# Minibinder designs against a TonB family protein from Hymenobacter chitinivorans

Target sequence: MLGVGLELPRCAGAQSEDPGRDPKVVGAAKNPAPPKQGEVFEELGYLFVEQMPVFQAGTSTLTHYLAAHVQYPAQAKKEKIQGTVLVRFMVGPEGKVKRAAVVKSRHPLLDAEALRVVSAMPAWKPGRHNGRPVSVSMTVPIEFKLK

Starting binder: SELEKYYEIFKDVVKSMFKEEEEEEEIEEELKEVLKDINKKKFEPFKFPDMIVFEYIRKKKNGKYRRIIVYIHILKL

All structures and binding changes described here were computed, and none was measured.

## The helix and the strands

D12P+E44D was predicted to weaken binding sharply, leaving no reliable placement on the target. In the starting baseline, binder D12 lay against target L86 and formed a salt bridge with target K104, while binder E44 had no lasting contact. Proline removes the charge and disrupts helices, making it the likelier culprit, though the mutations were not separated.

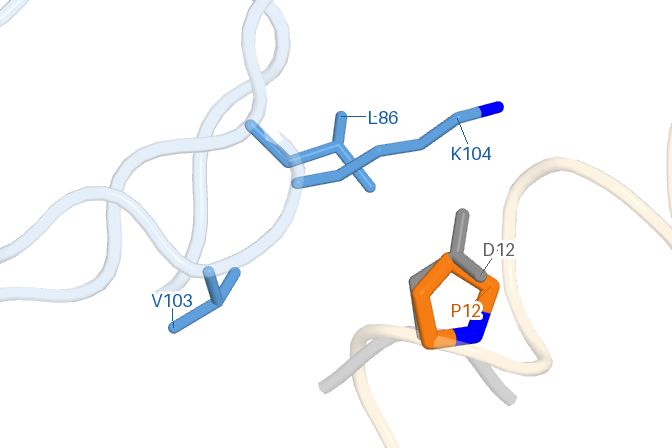
D12P near target L86, V103 and K104, with the old side chain gray, the new one orange and target residues blue. Only one of the repeated predictions is pictured each time, with dashes for its possible hydrogen bonds; the text goes by what most predictions agree on, which may be fewer bonds.

F54M+R66E+I69L also greatly weakened predicted binding, and its pose was uncertain. Binder F54 had touched target V26, R66 had formed a salt bridge with target E42, and I69 had paired its backbone with target Y46. Placing an acid beside E42 may have caused repulsion.

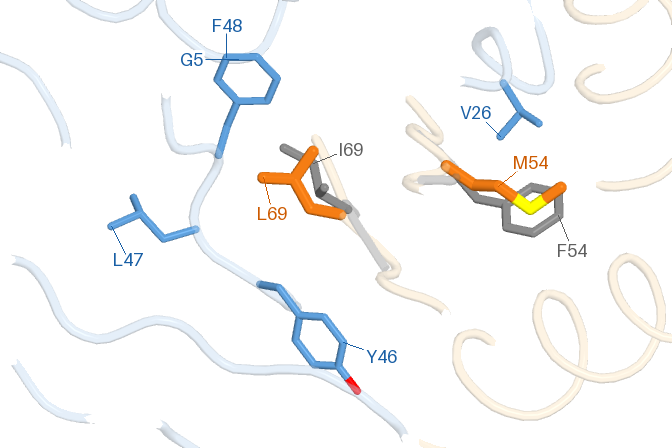
I69L and F54M laid onto the earlier pose, near target V26, Y46, L47 and F48.

S16D+Y65W+L75V was predicted to strengthen binding and became the baseline. On the helix, binder D16 formed a salt bridge with target R88, which serine had only grazed. On the third strand, W65 kept tyrosine's contacts with target F41 and E42 and added a hydrogen bond to target E39. V75, in the tail, retained target L66 and exchanged L62 and V140 for T63. The new polar contacts plausibly helped, but the pose also shifted and no mutation could be credited alone.

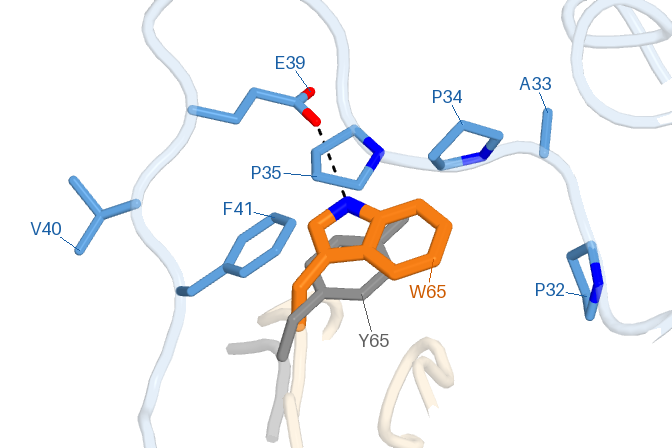
Y65W among target P34, P35, E39 and F41.

With R66Y, predicted binding became far weaker and no dependable pose emerged. Binder R66 by then only brushed target E42, E43 and L44, so its contacts did not explain the loss. A positive charge may suit this acidic stretch, as both replacements tried removed it.

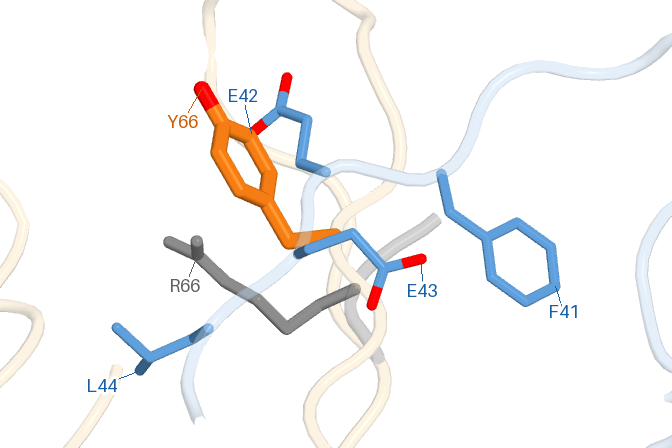
R66Y laid onto the earlier pose, beside target F41, E42, E43 and L44.

D12E strengthened predicted binding and was carried forward. Binder E12 kept aspartate's contact with target L86 and its salt bridge to target K104, and now also lay against that lysine. The extra methylene probably allowed a closer fit.

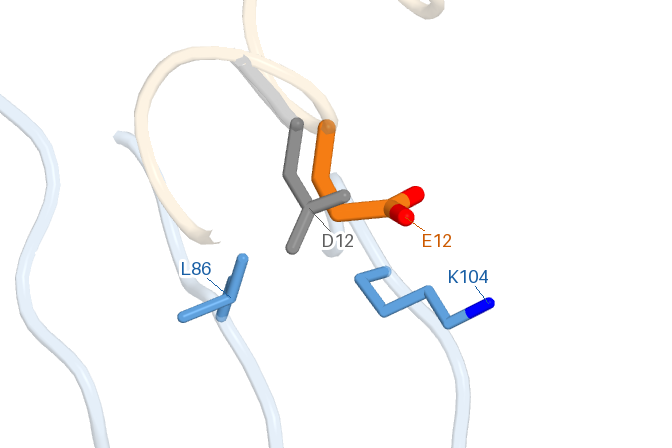
D12E beside target L86 and K104.

## The hydrophobic patch and strand pairing

P45M+H73L was predicted to strengthen binding further, giving a new baseline with a shifted pose. Binder P45 had made no stable contact, whereas M45 touched target V26 and hydrogen-bonded to its backbone. Unlike proline, methionine has a backbone NH available for strand pairing. Binder L73 kept histidine's contacts with target L62 and W124 and its backbone bond to T139, while adding target F89, M138 and V140. Leucine seemed better suited to this nonpolar patch, although either mutation could have supplied the gain.

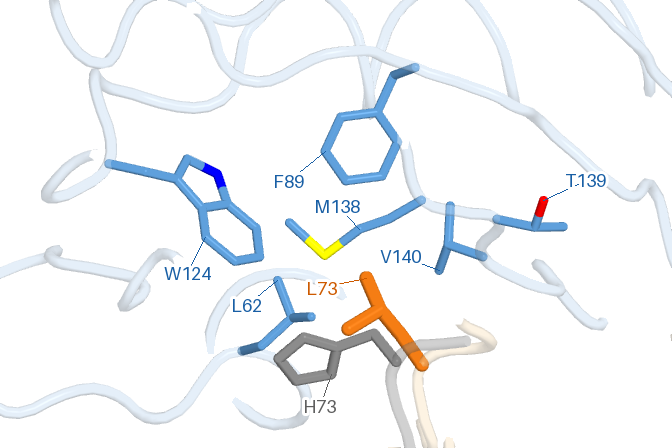
H73L among target L62, F89, W124, M138, T139 and V140.

F46N+R67Q was predicted to weaken binding substantially. Binder N46 lost phenylalanine's contact with target V25. Q67 only skimmed target F41 and E43, giving up arginine's salt bridge to E43 and backbone bonds to target E42 and L44. The pose moved, and the nonpolar and polar losses may both have mattered.

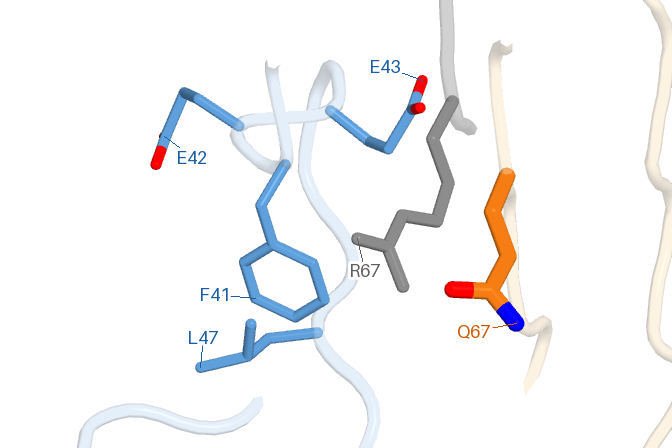
R67Q near target F41, E42, E43 and L47.

Predicted binding weakened with F43Y+L77Y. Binder Y43 reached target A28, where phenylalanine had made only glancing contacts nearby. In the shifted pose, Y77 kept target I142 but traded leucine's contacts with L66 and A67 for E143. The larger ring may have fitted poorly against the target helix.

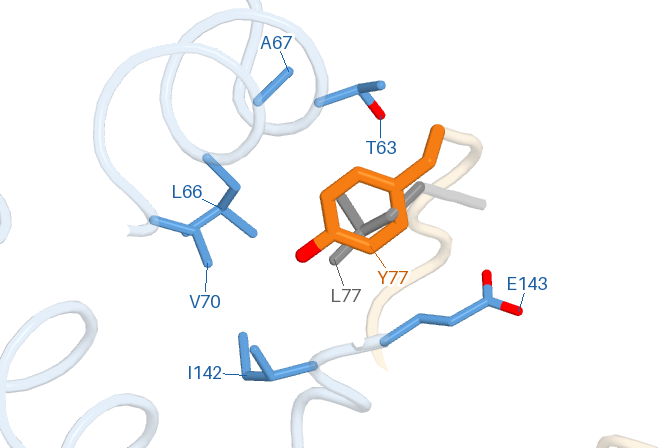
L77Y near target L66, A67, I142 and E143.

I68A+L73I produced a large predicted weakening and displaced the binder. Its A68 no longer reached target L44. I73 touched target M52 and M138 but lost leucine's contacts with L62, F89, W124 and V140. Shape may therefore matter here as well as hydrophobicity, though the shortening at 68 confounded the comparison.

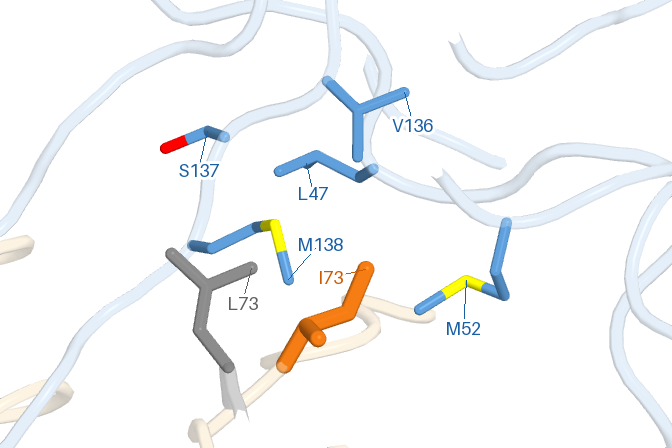
L73I near target M52, V136 and M138, with the old binder laid onto the new pose.

## Charged contacts and the tail

E20D was predicted to weaken binding. Binder E20 had formed a salt bridge with target R88, but D20 had no persistent partner in the altered pose. The charge was unchanged, suggesting that aspartate was too short.

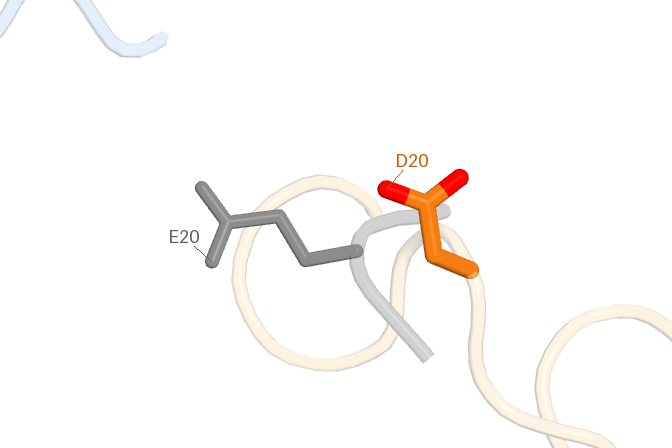
E20D with the old binder laid onto the new pose and no target residue close enough to draw.

E12D+E44L+W65Y, which reversed two accepted mutations, weakened predicted binding markedly. Binder D12 formed a salt bridge with target K104 but lost the packing against it and L86. L44 loosened the binder's contact with target N31, and Y65 lost tryptophan's contacts with target P34 and E39. This agreed with the earlier preference for E12 without isolating the value of W65.

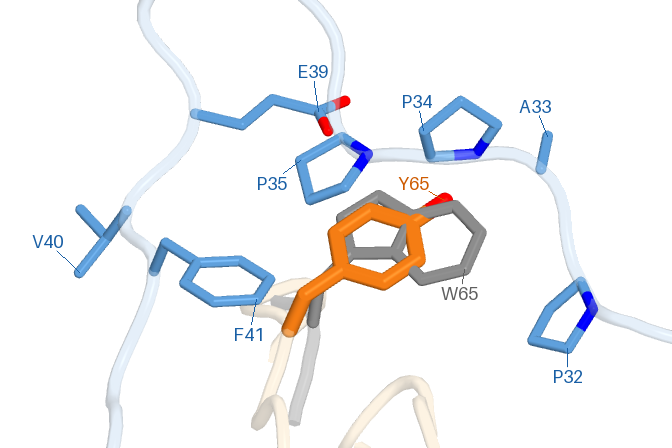
W65Y among target P34, P35, E39 and F41.

For I74L, the prediction was much weaker binding. Both side chains scarcely met target T63, so local contacts offered no explanation. The pose shifted and distant contacts disappeared, including binder I9 with target P141, hinting at an indirect structural role.

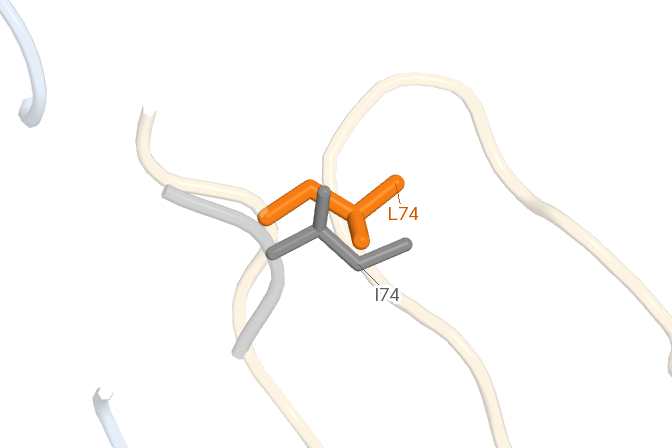
I74L, with no target residue close enough to draw.

E20K+K59E+R67Q was predicted to weaken binding severely. None of the new residues held a lasting contact in the shifted pose. Binder position 20 lost its salt bridge to target R88, 59 its faint contact with target E39, and 67 its hold on target F41 through L44. Both charge reversals could have set like charges against each other.

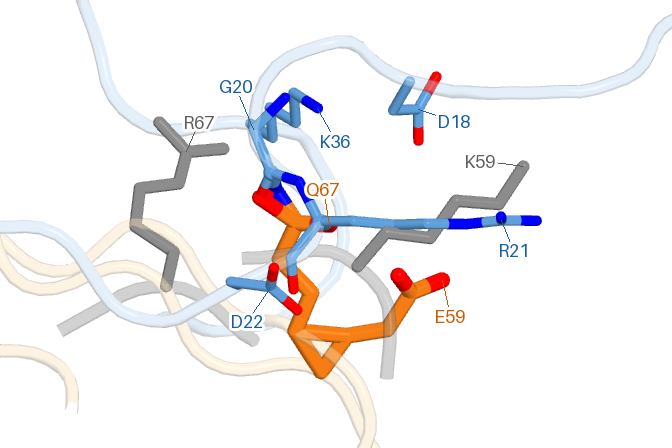
R67Q and K59E near target R21, D22 and K36, with the old binder laid onto the new pose.

I57V+K76R left predicted binding about the same, and the baseline stayed. Binder V57 touched target F41 more lightly than isoleucine had. R76 preserved the hydrogen bond to target T63, which came from the binder's backbone and so probably needed no particular side chain.

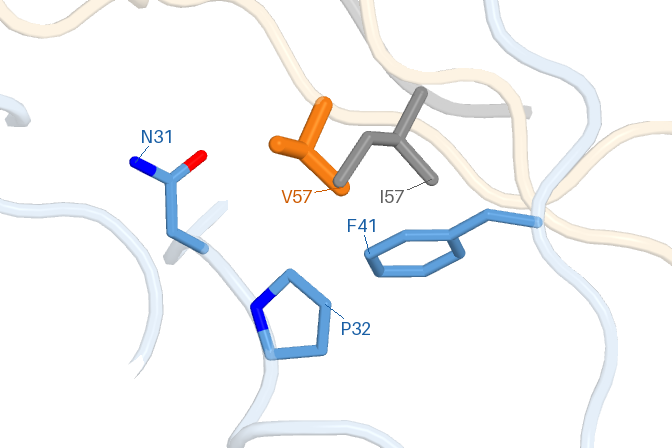
I57V near target N31, P32 and F41.

## The helix face and the strand edge

E12K+V13Y was predicted to weaken binding drastically, with no credible pose. Binder E12 had rested on target L86 and K104, and V13 on target T139. Repulsion between lysines or crowding by tyrosine could have been responsible.

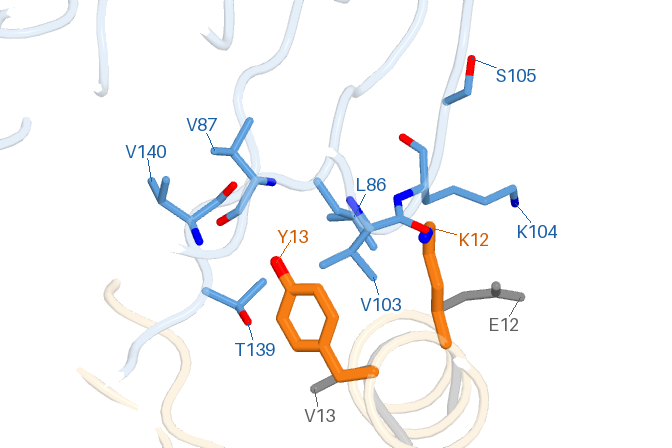
V13Y and E12K laid onto the earlier pose, near target L86, V103, K104 and T139.

Much weaker binding was also predicted for E55F+Y56L. Binder position 55 exchanged a marginal contact with target N31 for one with F48, and 56 had no regular partner in either form. These contacts explained little, though the pose moved and binder M45 left target V26.

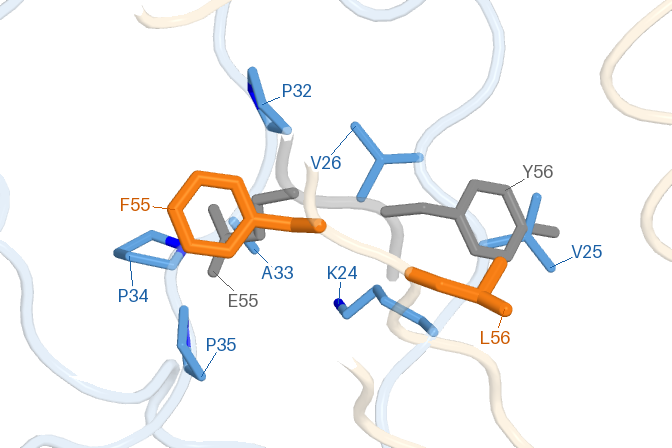
E55F and Y56L near target V25, V26 and P32 through P35, with the old binder laid onto the new pose.

E20Y+W65I+R67F made little difference to predicted binding and was not adopted. Binder Y20 replaced the salt bridge to target R88 with a hydrogen bond. I65 lost nearly all of tryptophan's contacts, while F67 gave up arginine's polar bonds and lay against target P35 and F41. Its ring may have taken over tryptophan's role. The shifted pose also separated binder M45 from target V26, so that contact was apparently dispensable here.

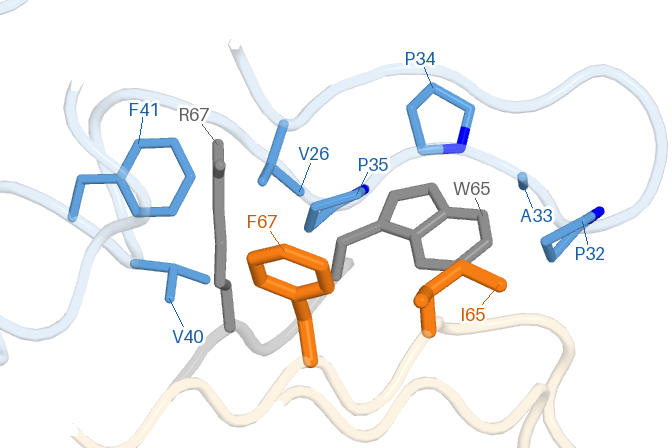
R67F and W65I near target P34, P35 and F41.

Predicted binding was essentially unchanged by E12Q+K76Y, which was also set aside. Binder Q12 touched target L86 and K104 more lightly than glutamate had, and Y76 kept the backbone bond to target T63. Unless other changes compensated, a negative charge at 12 was not essential.

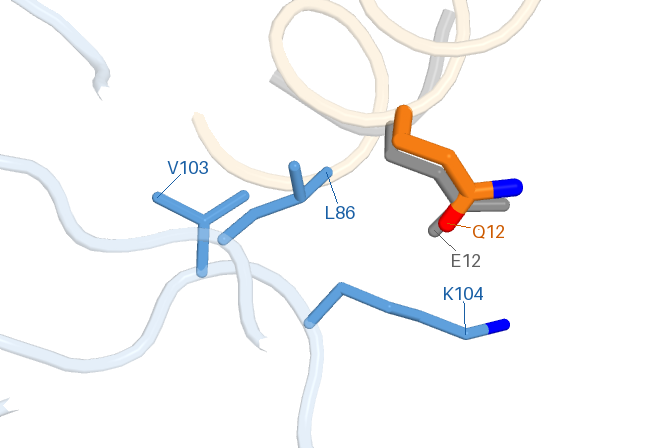
E12Q near target L86, V103 and K104.

I68K was predicted to weaken binding greatly. Binder I68 had rested against target L44, whereas K68 only brushed target E39 in a different pose. As with the design containing alanine here, the result suggested that L44 needs a sizeable nonpolar partner.

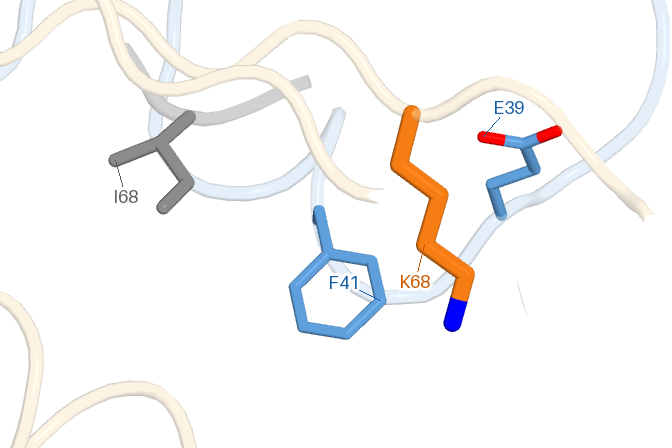
I68K near target E39 and F41, with the old binder laid onto the new pose.

## What the target favors

The best design carried D12E+S16D+P45M+Y65W+H73L+L75V. It had a confidently modelled interface and was predicted to bind far more strongly than the start.

Final binder: SELEKYYEIFKEVVKDMFKEEEEEEEIEEELKEVLKDINKKKFEMFKFPDMIVFEYIRKKKNGKWRRIIVYILIVKL

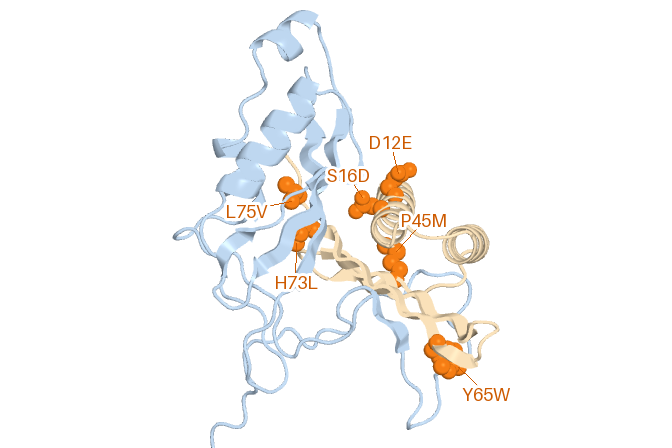
The final complex, with the target pale blue, the binder pale orange and side chains differing from the start as orange spheres.

The predictions favored a binder whose third strand paired with the target backbone, through positions 65, 67 and 69 at target E42 and L44, and through 71 and 73 at target T139. Nonpolar side chains filled out this interface: binder I68 against target L44, L73 in the patch around target F89 and W124, and V75 and L77 against target L66. An aromatic ring at binder 65, or possibly 67, suited target P35 and F41.

On the binder helix, the predictions favored glutamate over aspartate at 12, beside target K104, and at 20, facing target R88, with D16 also meeting R88. Neutral side chains able to hydrogen-bond were tolerated at 12 and 20 in combinations, and position 76 accepted varied residues.

Designs fared worse with lysine at binder 12 or 20, proline at 12, glutamine at 67, or alanine or lysine at 68, although most of these came with other mutations. The predictions also favored retaining binder R66 and I74, despite how little either touched the target.